User: The target is bacterial ribosomal RNA large subunit methyltransferase H.

Target sequence: MKFKIVTIGKIKESFISEGIQEYHSRINRYTRLDLFLIKEERMAKGVSEALILQKEGKRILEKVPHDGLWVALERQGQEMSSREHFDFLNNQVELGWKKIYYLIGGPLGLSPEVLNHSDRQLSLSRMTLTHEMSALFLMEQLYRYLNYTAGEKYHK

Starting minibinder: QSARASRKALIAVVDQVMAEEDVKLKSRKIQALNALFRSGRLTEAAVAAALQQLDDDAEAERRRQ

Here is the predicted structure of the unmutated complex.
């Protein structure tokens, strides 16, 4: 299983970028993880939030491949324990999925079109998170999954 | 060095928060870290205080049930 994290916006804080790099290094011991940055749409005078979401959503739909499972991070999505998330991932592996795209929106979230195209909606919190913190928390969960899976095989 | 120590502290806190098995409490801990990050107050002391308060609140809620 290959993991791809797609974010709207840059990882600006060097402190957070270092944490992301640490988890990326740990994950790469087991599998490839890629982090893709999609340019955010700037708020301009007279431009509605709906138009910003539409433009950002169009970029996601155009740039993110359709050859894998799409998991949107959405505050109204399913909240999962670590065990529930691990069971979800194992089930997708058993179903034959080779790639998972985790989608993290900008400050306005993800467009309805992106959400409707997504195979699952996952919630890390019912309140809005920055894309930087979302990426960081998600990467810890993916590392924990891979480490748990490797430990399970070793002890069996 | 201090940068290496700061990264190690961040990793430890993220690991601690995401290890929480209570989904609702984990969500609140995630939000607390996010709020501290946004305010520029993501320090070991502020994190420890916030997580302790959330654990205390969750314990008080359980006693009322």

All structures and outcomes here come from computational predictions of the interface, not from measurements.

The first step is M18→D. The binder's methionine rests against target F137, E140 and Q141, and its backbone hydrogen-bonds to S82 and Q141. Evaluate the effect on predicted affinity.

Advisor: Predicted affinity decreases, so the parent sequence, the best design so far, is unchanged. The binder adopts a different pose, with D18 hydrogen-bonding to target N91 near the like-charged D87. A short, charged side chain probably cannot reproduce methionine's packing.

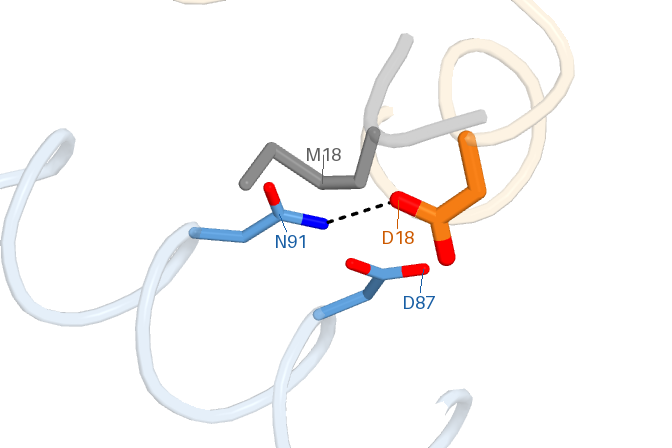
M18→D near target D87 and N91, with the old binder overlaid on the new pose, the old side chain gray, the new one orange and target residues blue. Here and below, any dashes link polar atoms that lie close in one sampled model; the text follows the consensus of the predictions, so the two can differ.

User: Binder Q31 hydrogen-bonds to target S125 and touches M127. Would Q31→M be expected to raise or lower binding?

Advisor: Lower it, most likely. M31 still touches target M127 but loses the S125 hydrogen bond, suggesting that the polar amide matters.

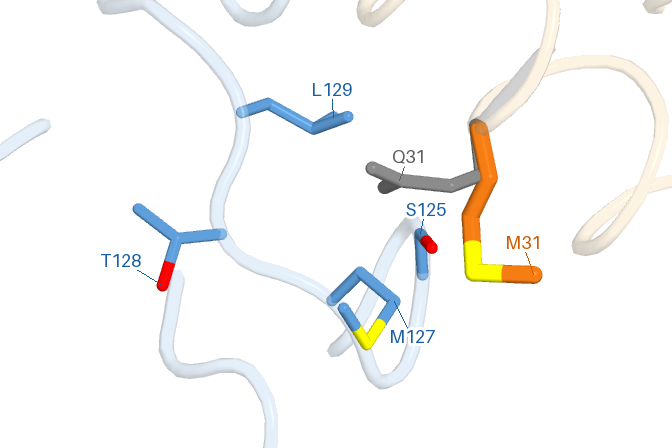
Q31→M beside target S125, M127, T128 and L129.

User: Binder V23 lies against target E79 and S81. Does V23→T make a weaker binder in the predictions?

Advisor: Yes, a weaker predicted binder. T23 keeps only the target E79 contact, and binder K26 loses its hydrogen bond to the target M80 backbone. Trading a methyl for a hydroxyl may loosen this region.

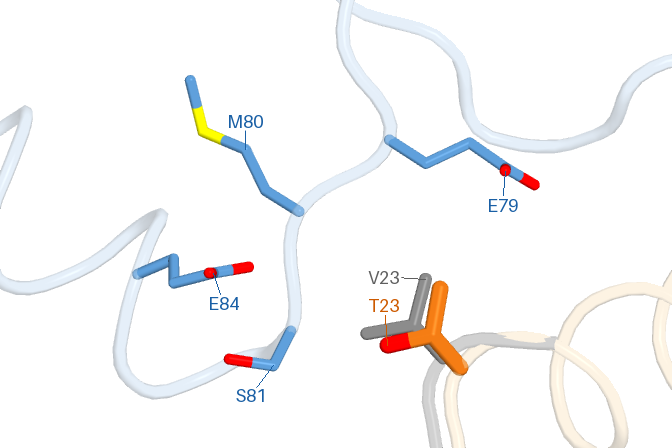
V23→T beside target E79, M80, S81 and E84.

User: Binder L10 nestles against target F15, I16 and L136, while binder S27 hydrogen-bonds to target E79 and S125. Are L10→M and S27→Q together predicted to strengthen or weaken binding?

Advisor: They are predicted to weaken it greatly, and no reliable pose emerges. Either longer side chain might fit poorly, but their effects cannot be separated.

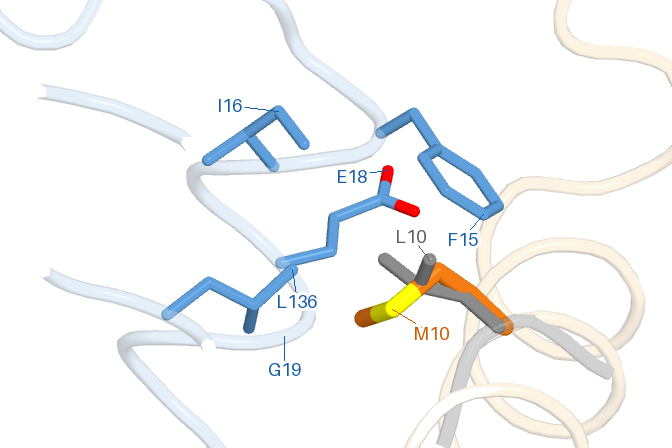
L10→M among target F15, I16, G19 and L136.

User: Back at binder V23, next to target E79 and S81, does V23→K enhance predicted binding?

Advisor: No, it sharply reduces predicted binding, leaving the binder's placement uncertain. With threonine also losing ground, this spot seems to prefer a compact nonpolar residue despite the nearby acid.

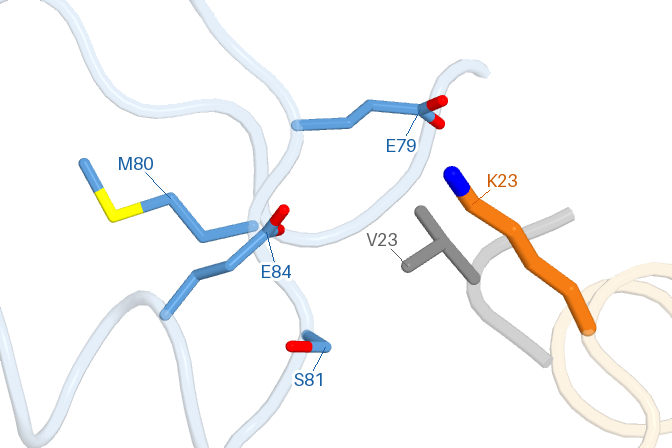
V23→K beside target E79, M80, S81 and E84.

User: Binder I11 covers target G19, E22 and Y23, and its backbone hydrogen-bonds to that tyrosine. Evaluate the effect of I11→A on computed affinity.

Advisor: Computed affinity falls steeply, with no dependable pose. Alanine is probably too small to cover this stretch of target helix.

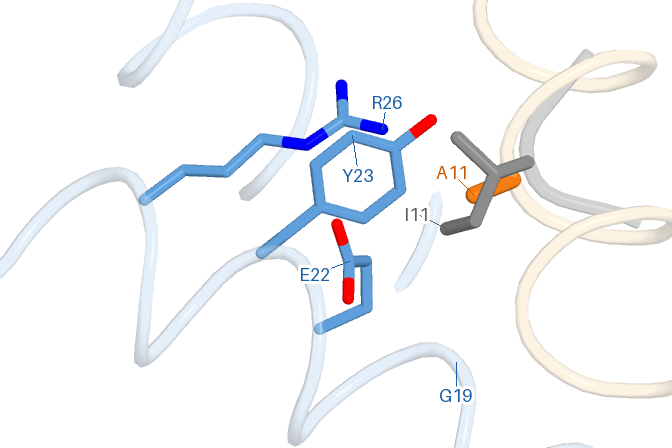
I11→A facing target G19, E22, Y23 and R26.

User: Binder N34 touches target L129 and hydrogen-bonds to the backbone of T128 and T130. Relative to the parent sequence, would N34→D be expected to raise or lower binding?

Advisor: Raise it, most likely, and the replacement is carried forward. D34 gives up the bond to target T128, but contacts L129 and M133 and hydrogen-bonds to both the backbone and side chain of T130. A carboxylate plausibly suits the NH and hydroxyl donors on this loop.

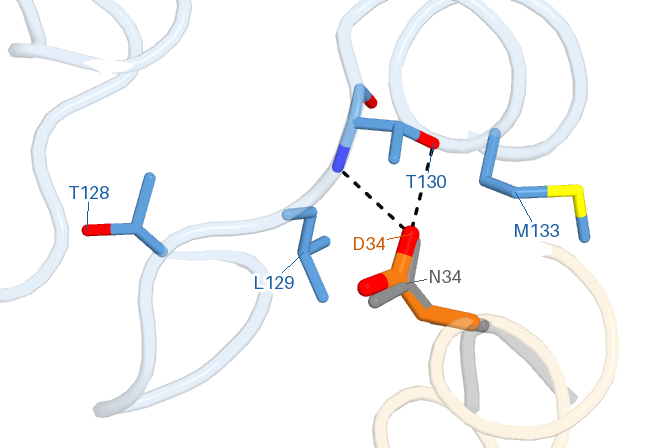
N34→D beside target T128, L129, T130 and M133.

User: Binder A19 grazes target R144, and binder L33 meets target M133 and F137. Do A19→G and L33→I together make a weaker predicted binder?

Advisor: Yes, a much weaker one in the prediction, which finds no convincing pose. Glycine and beta-branched isoleucine both favor helices less than the residues they replace, so either could be responsible.

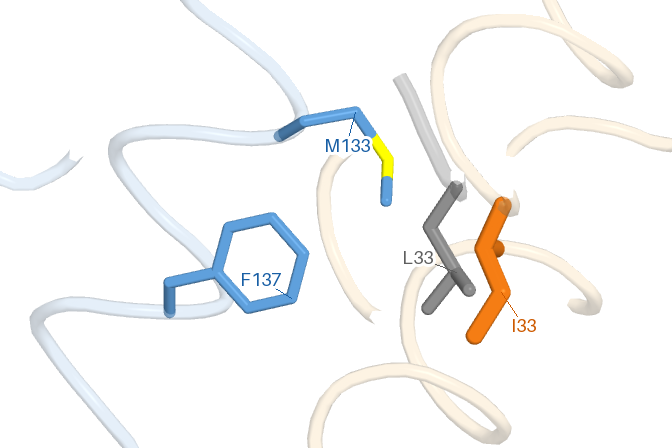
L33→I, overlaid on the earlier pose, near target M133 and F137.

User: Binder K26 hydrogen-bonds to the backbone of target M80. Is K26→L predicted to strengthen or weaken binding?

Advisor: It is predicted to weaken it substantially. The binder sits differently, with L26 against target F137. Leucine's side chain cannot donate the hydrogen bond, which may help position the binder's second helix.

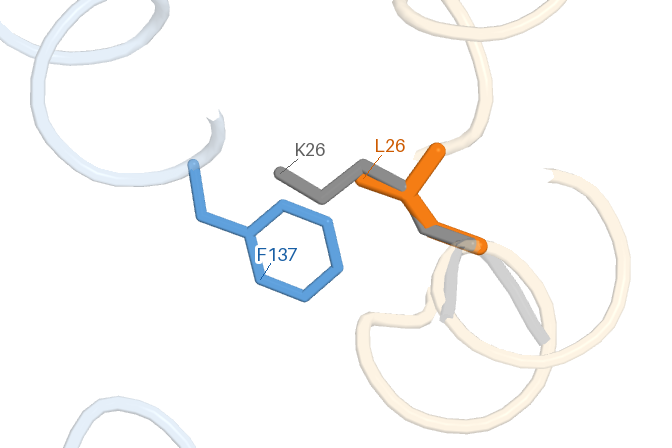
K26→L near target F137, with the old binder overlaid on the new pose.

User: Does L10→G, at the binder leucine touching target F15, I16 and L136, enhance modelled binding?

Advisor: No, modelled binding drops sharply, and the pose is unresolved. Glycine probably leaves that hydrophobic patch uncovered and makes the helix more flexible.

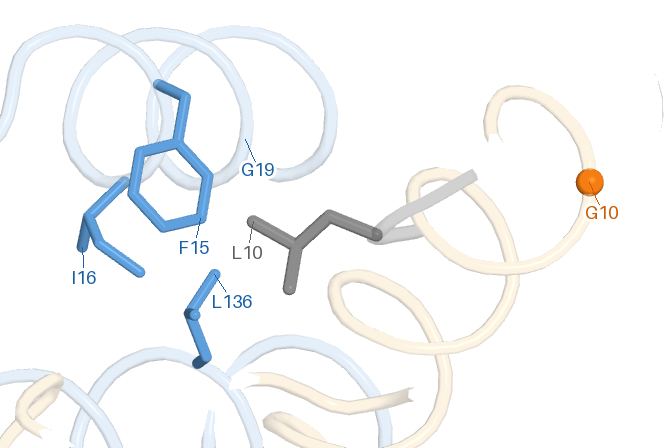
L10→G, overlaid on the earlier pose, among target F15, I16, G19 and L136.

User: Binder D15 sits near the like-charged target E140 and engages R144 through a salt bridge and a backbone hydrogen bond. Binder F37 contacts target E13, I16, T130, E132 and M133. Evaluate the effect of D15→H with F37→Y on predicted affinity.

Advisor: Predicted affinity increases, and both replacements join D34 in the parent sequence. H15 loses the salt bridge, keeps the backbone bond and hydrogen-bonds to target E140. Y37 retains the ring's contacts except target E13 and adds a hydrogen bond to E132. Relieved repulsion and the new hydroxyl may each help, but neither is tested alone.

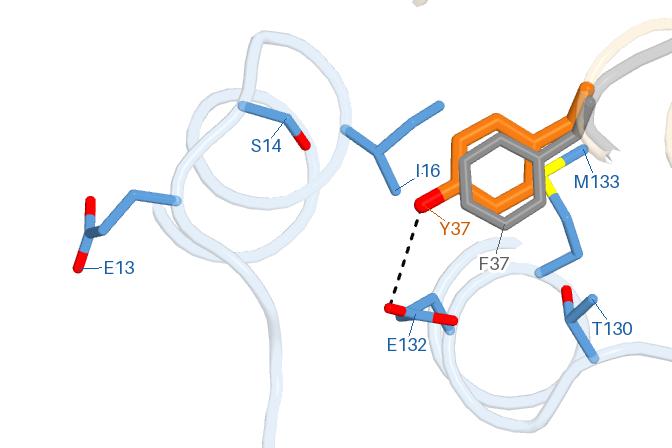
F37→Y among target E13, I16, T130, E132 and M133.

User: Binder M18 lies against target F137, E140 and Q141, while binder D34 engages target L129, T130 and M133. Would M18→A with D34→I be expected to raise or lower binding?

Advisor: Lower it considerably, most likely, and the complex has no trustworthy pose. The pair removes both methionine's bulk and aspartate's hydrogen-bonding group, and either loss could matter.

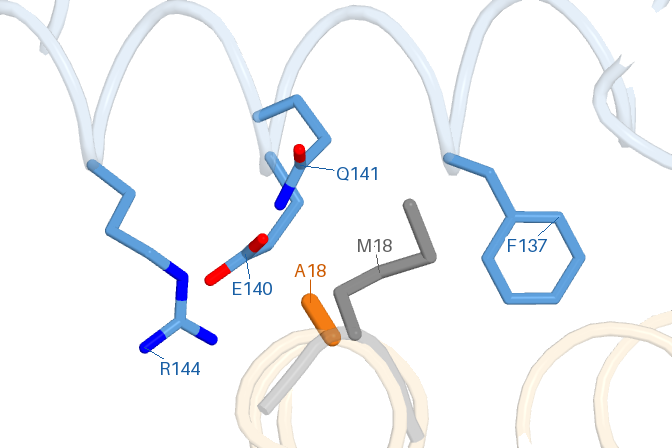
M18→A, overlaid on the earlier pose, near target F137, E140, Q141 and R144.

User: Binder I11 still covers target G19, E22 and Y23. Does I11→H make a weaker binder in the model?

Advisor: Yes, the modelled binder is weaker. H11 keeps those neighbors and hydrogen-bonds to target Y23 through its side chain, but binder V14 loses contact with that tyrosine. The polar ring may disturb packing that isoleucine supports.

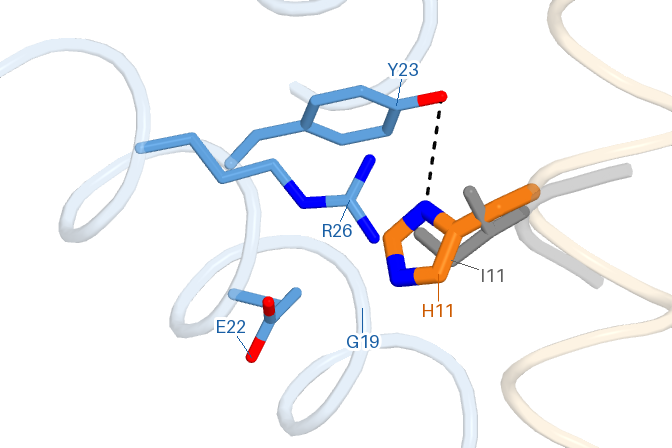
I11→H facing target G19, E22, Y23 and R26.

User: Binder A5 makes no consistent target contact, while binder M18 touches target F137, E140 and Q141 and bonds to S82 through its own backbone. Are A5→S and M18→L together predicted to strengthen or weaken binding?

Advisor: They are predicted to weaken it greatly. S5 stays unengaged, and L18 retains only target F137 and E140. Binder V23 loses target E79, M80 and S81, although contacts appear elsewhere, including a salt bridge from binder R7 to target E22. Leucine's shorter reach is a plausible cause, but serine cannot be ruled out.

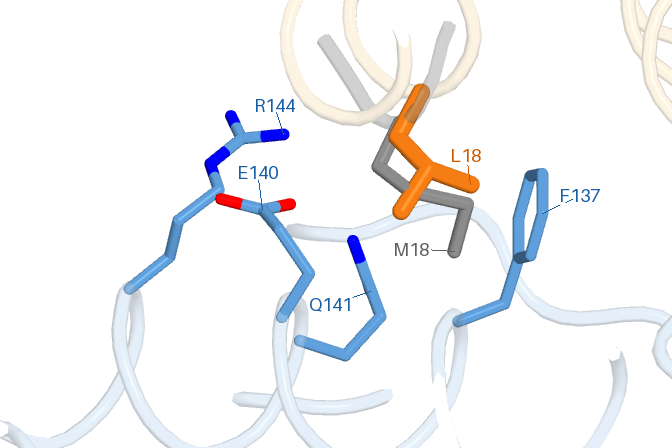
M18→L near target F137, E140, Q141 and R144.

User: Binder V17 leans on target F137. Does V17→M enhance predicted binding?

Advisor: No, it reduces predicted binding by a wide margin. M17 still touches target F137, while binder V14 loses target L136. Crowding is possible, but the contacts hardly explain so large a drop.

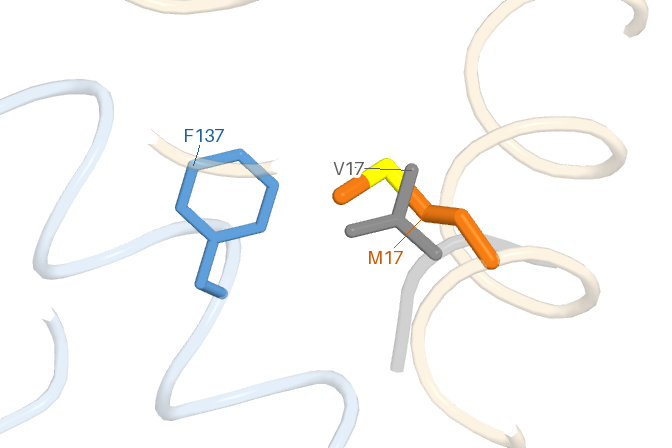
V17→M beside target F137.

User: Binder I30 sits among target L124, L129 and F137. Evaluate the effect of I30→F on computed affinity.

Advisor: Computed affinity decreases sharply, and the binder cannot be placed with confidence. The aromatic ring is probably too bulky for this hydrophobic site.

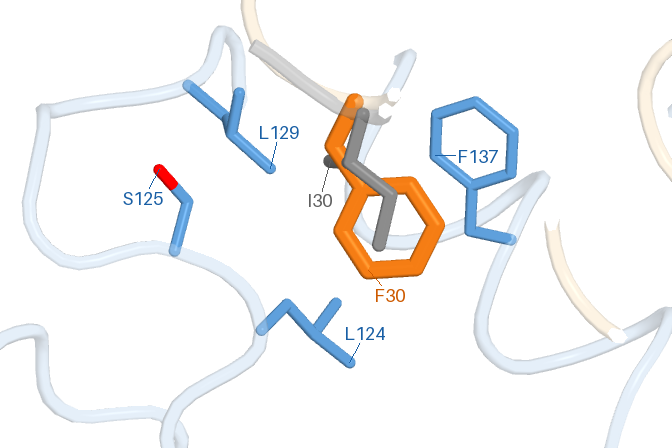
I30→F among target L124, S125, L129 and F137.

User: Binder R4, in the loop before the first helix, has no stable target contact. Would R4→L be expected to raise or lower binding?

Advisor: Raise it, most likely, so it enters the parent sequence. L4 reaches target F15, probably extending the hydrophobic interface. Binder R7 also gains a salt bridge with target E22, while binder H15 loses its backbone bond to target R144.

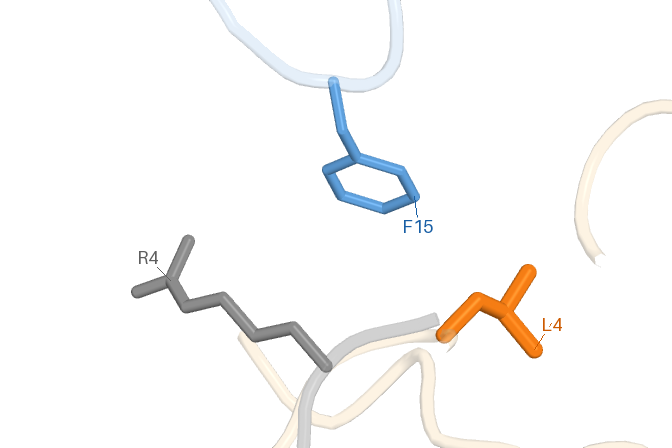
R4→L beside target F15.

User: Which design comes out best overall?

Advisor: The one carrying R4→L, D15→H, N34→D and F37→Y. It is predicted to bind far better than the starting design, with a confidently modelled interface.

Final sequence: QSALASRKALIAVVHQVMAEEDVKLKSRKIQALDALYRSGRLTEAAVAAALQQLDDDAEAERRRQ

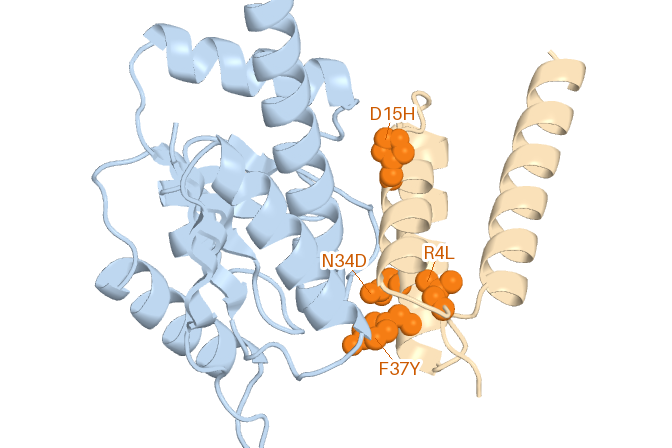
The final complex, with the target pale blue, the binder pale orange and side chains that differ from the start shown as orange spheres.

User: What does this target want from a binder?

Advisor: The predictions favor closely fitted nonpolar side chains bordered by hydrogen bonds. Binder L4 and L10 cover the patch around target F15, and binder I11 and V14 meet target Y23. Binder V17, M18, I30 and L33 surround target F137, with compact valine preferred at 17, long methionine at 18 and isoleucine at 30. Binder position 23 also favors valine.

Among polar contacts, they favor binder K26 donating to the target M80 backbone, and binder D34 accepting from target T130. Binder S27 bonds to target E79 and S125, and glutamine fares better than methionine at binder position 31. Binder H15 and Y37, favored as a pair, offer hydrogen bonds to target E140 and E132.

On the binder, the predictions argue against stripping the side chains at 10 or 11, adding bulk at 17 or 30, putting polar or charged residues at 11, 18 or 23, and trading the hydrogen-bonding groups at 26 or 31 for nonpolar ones.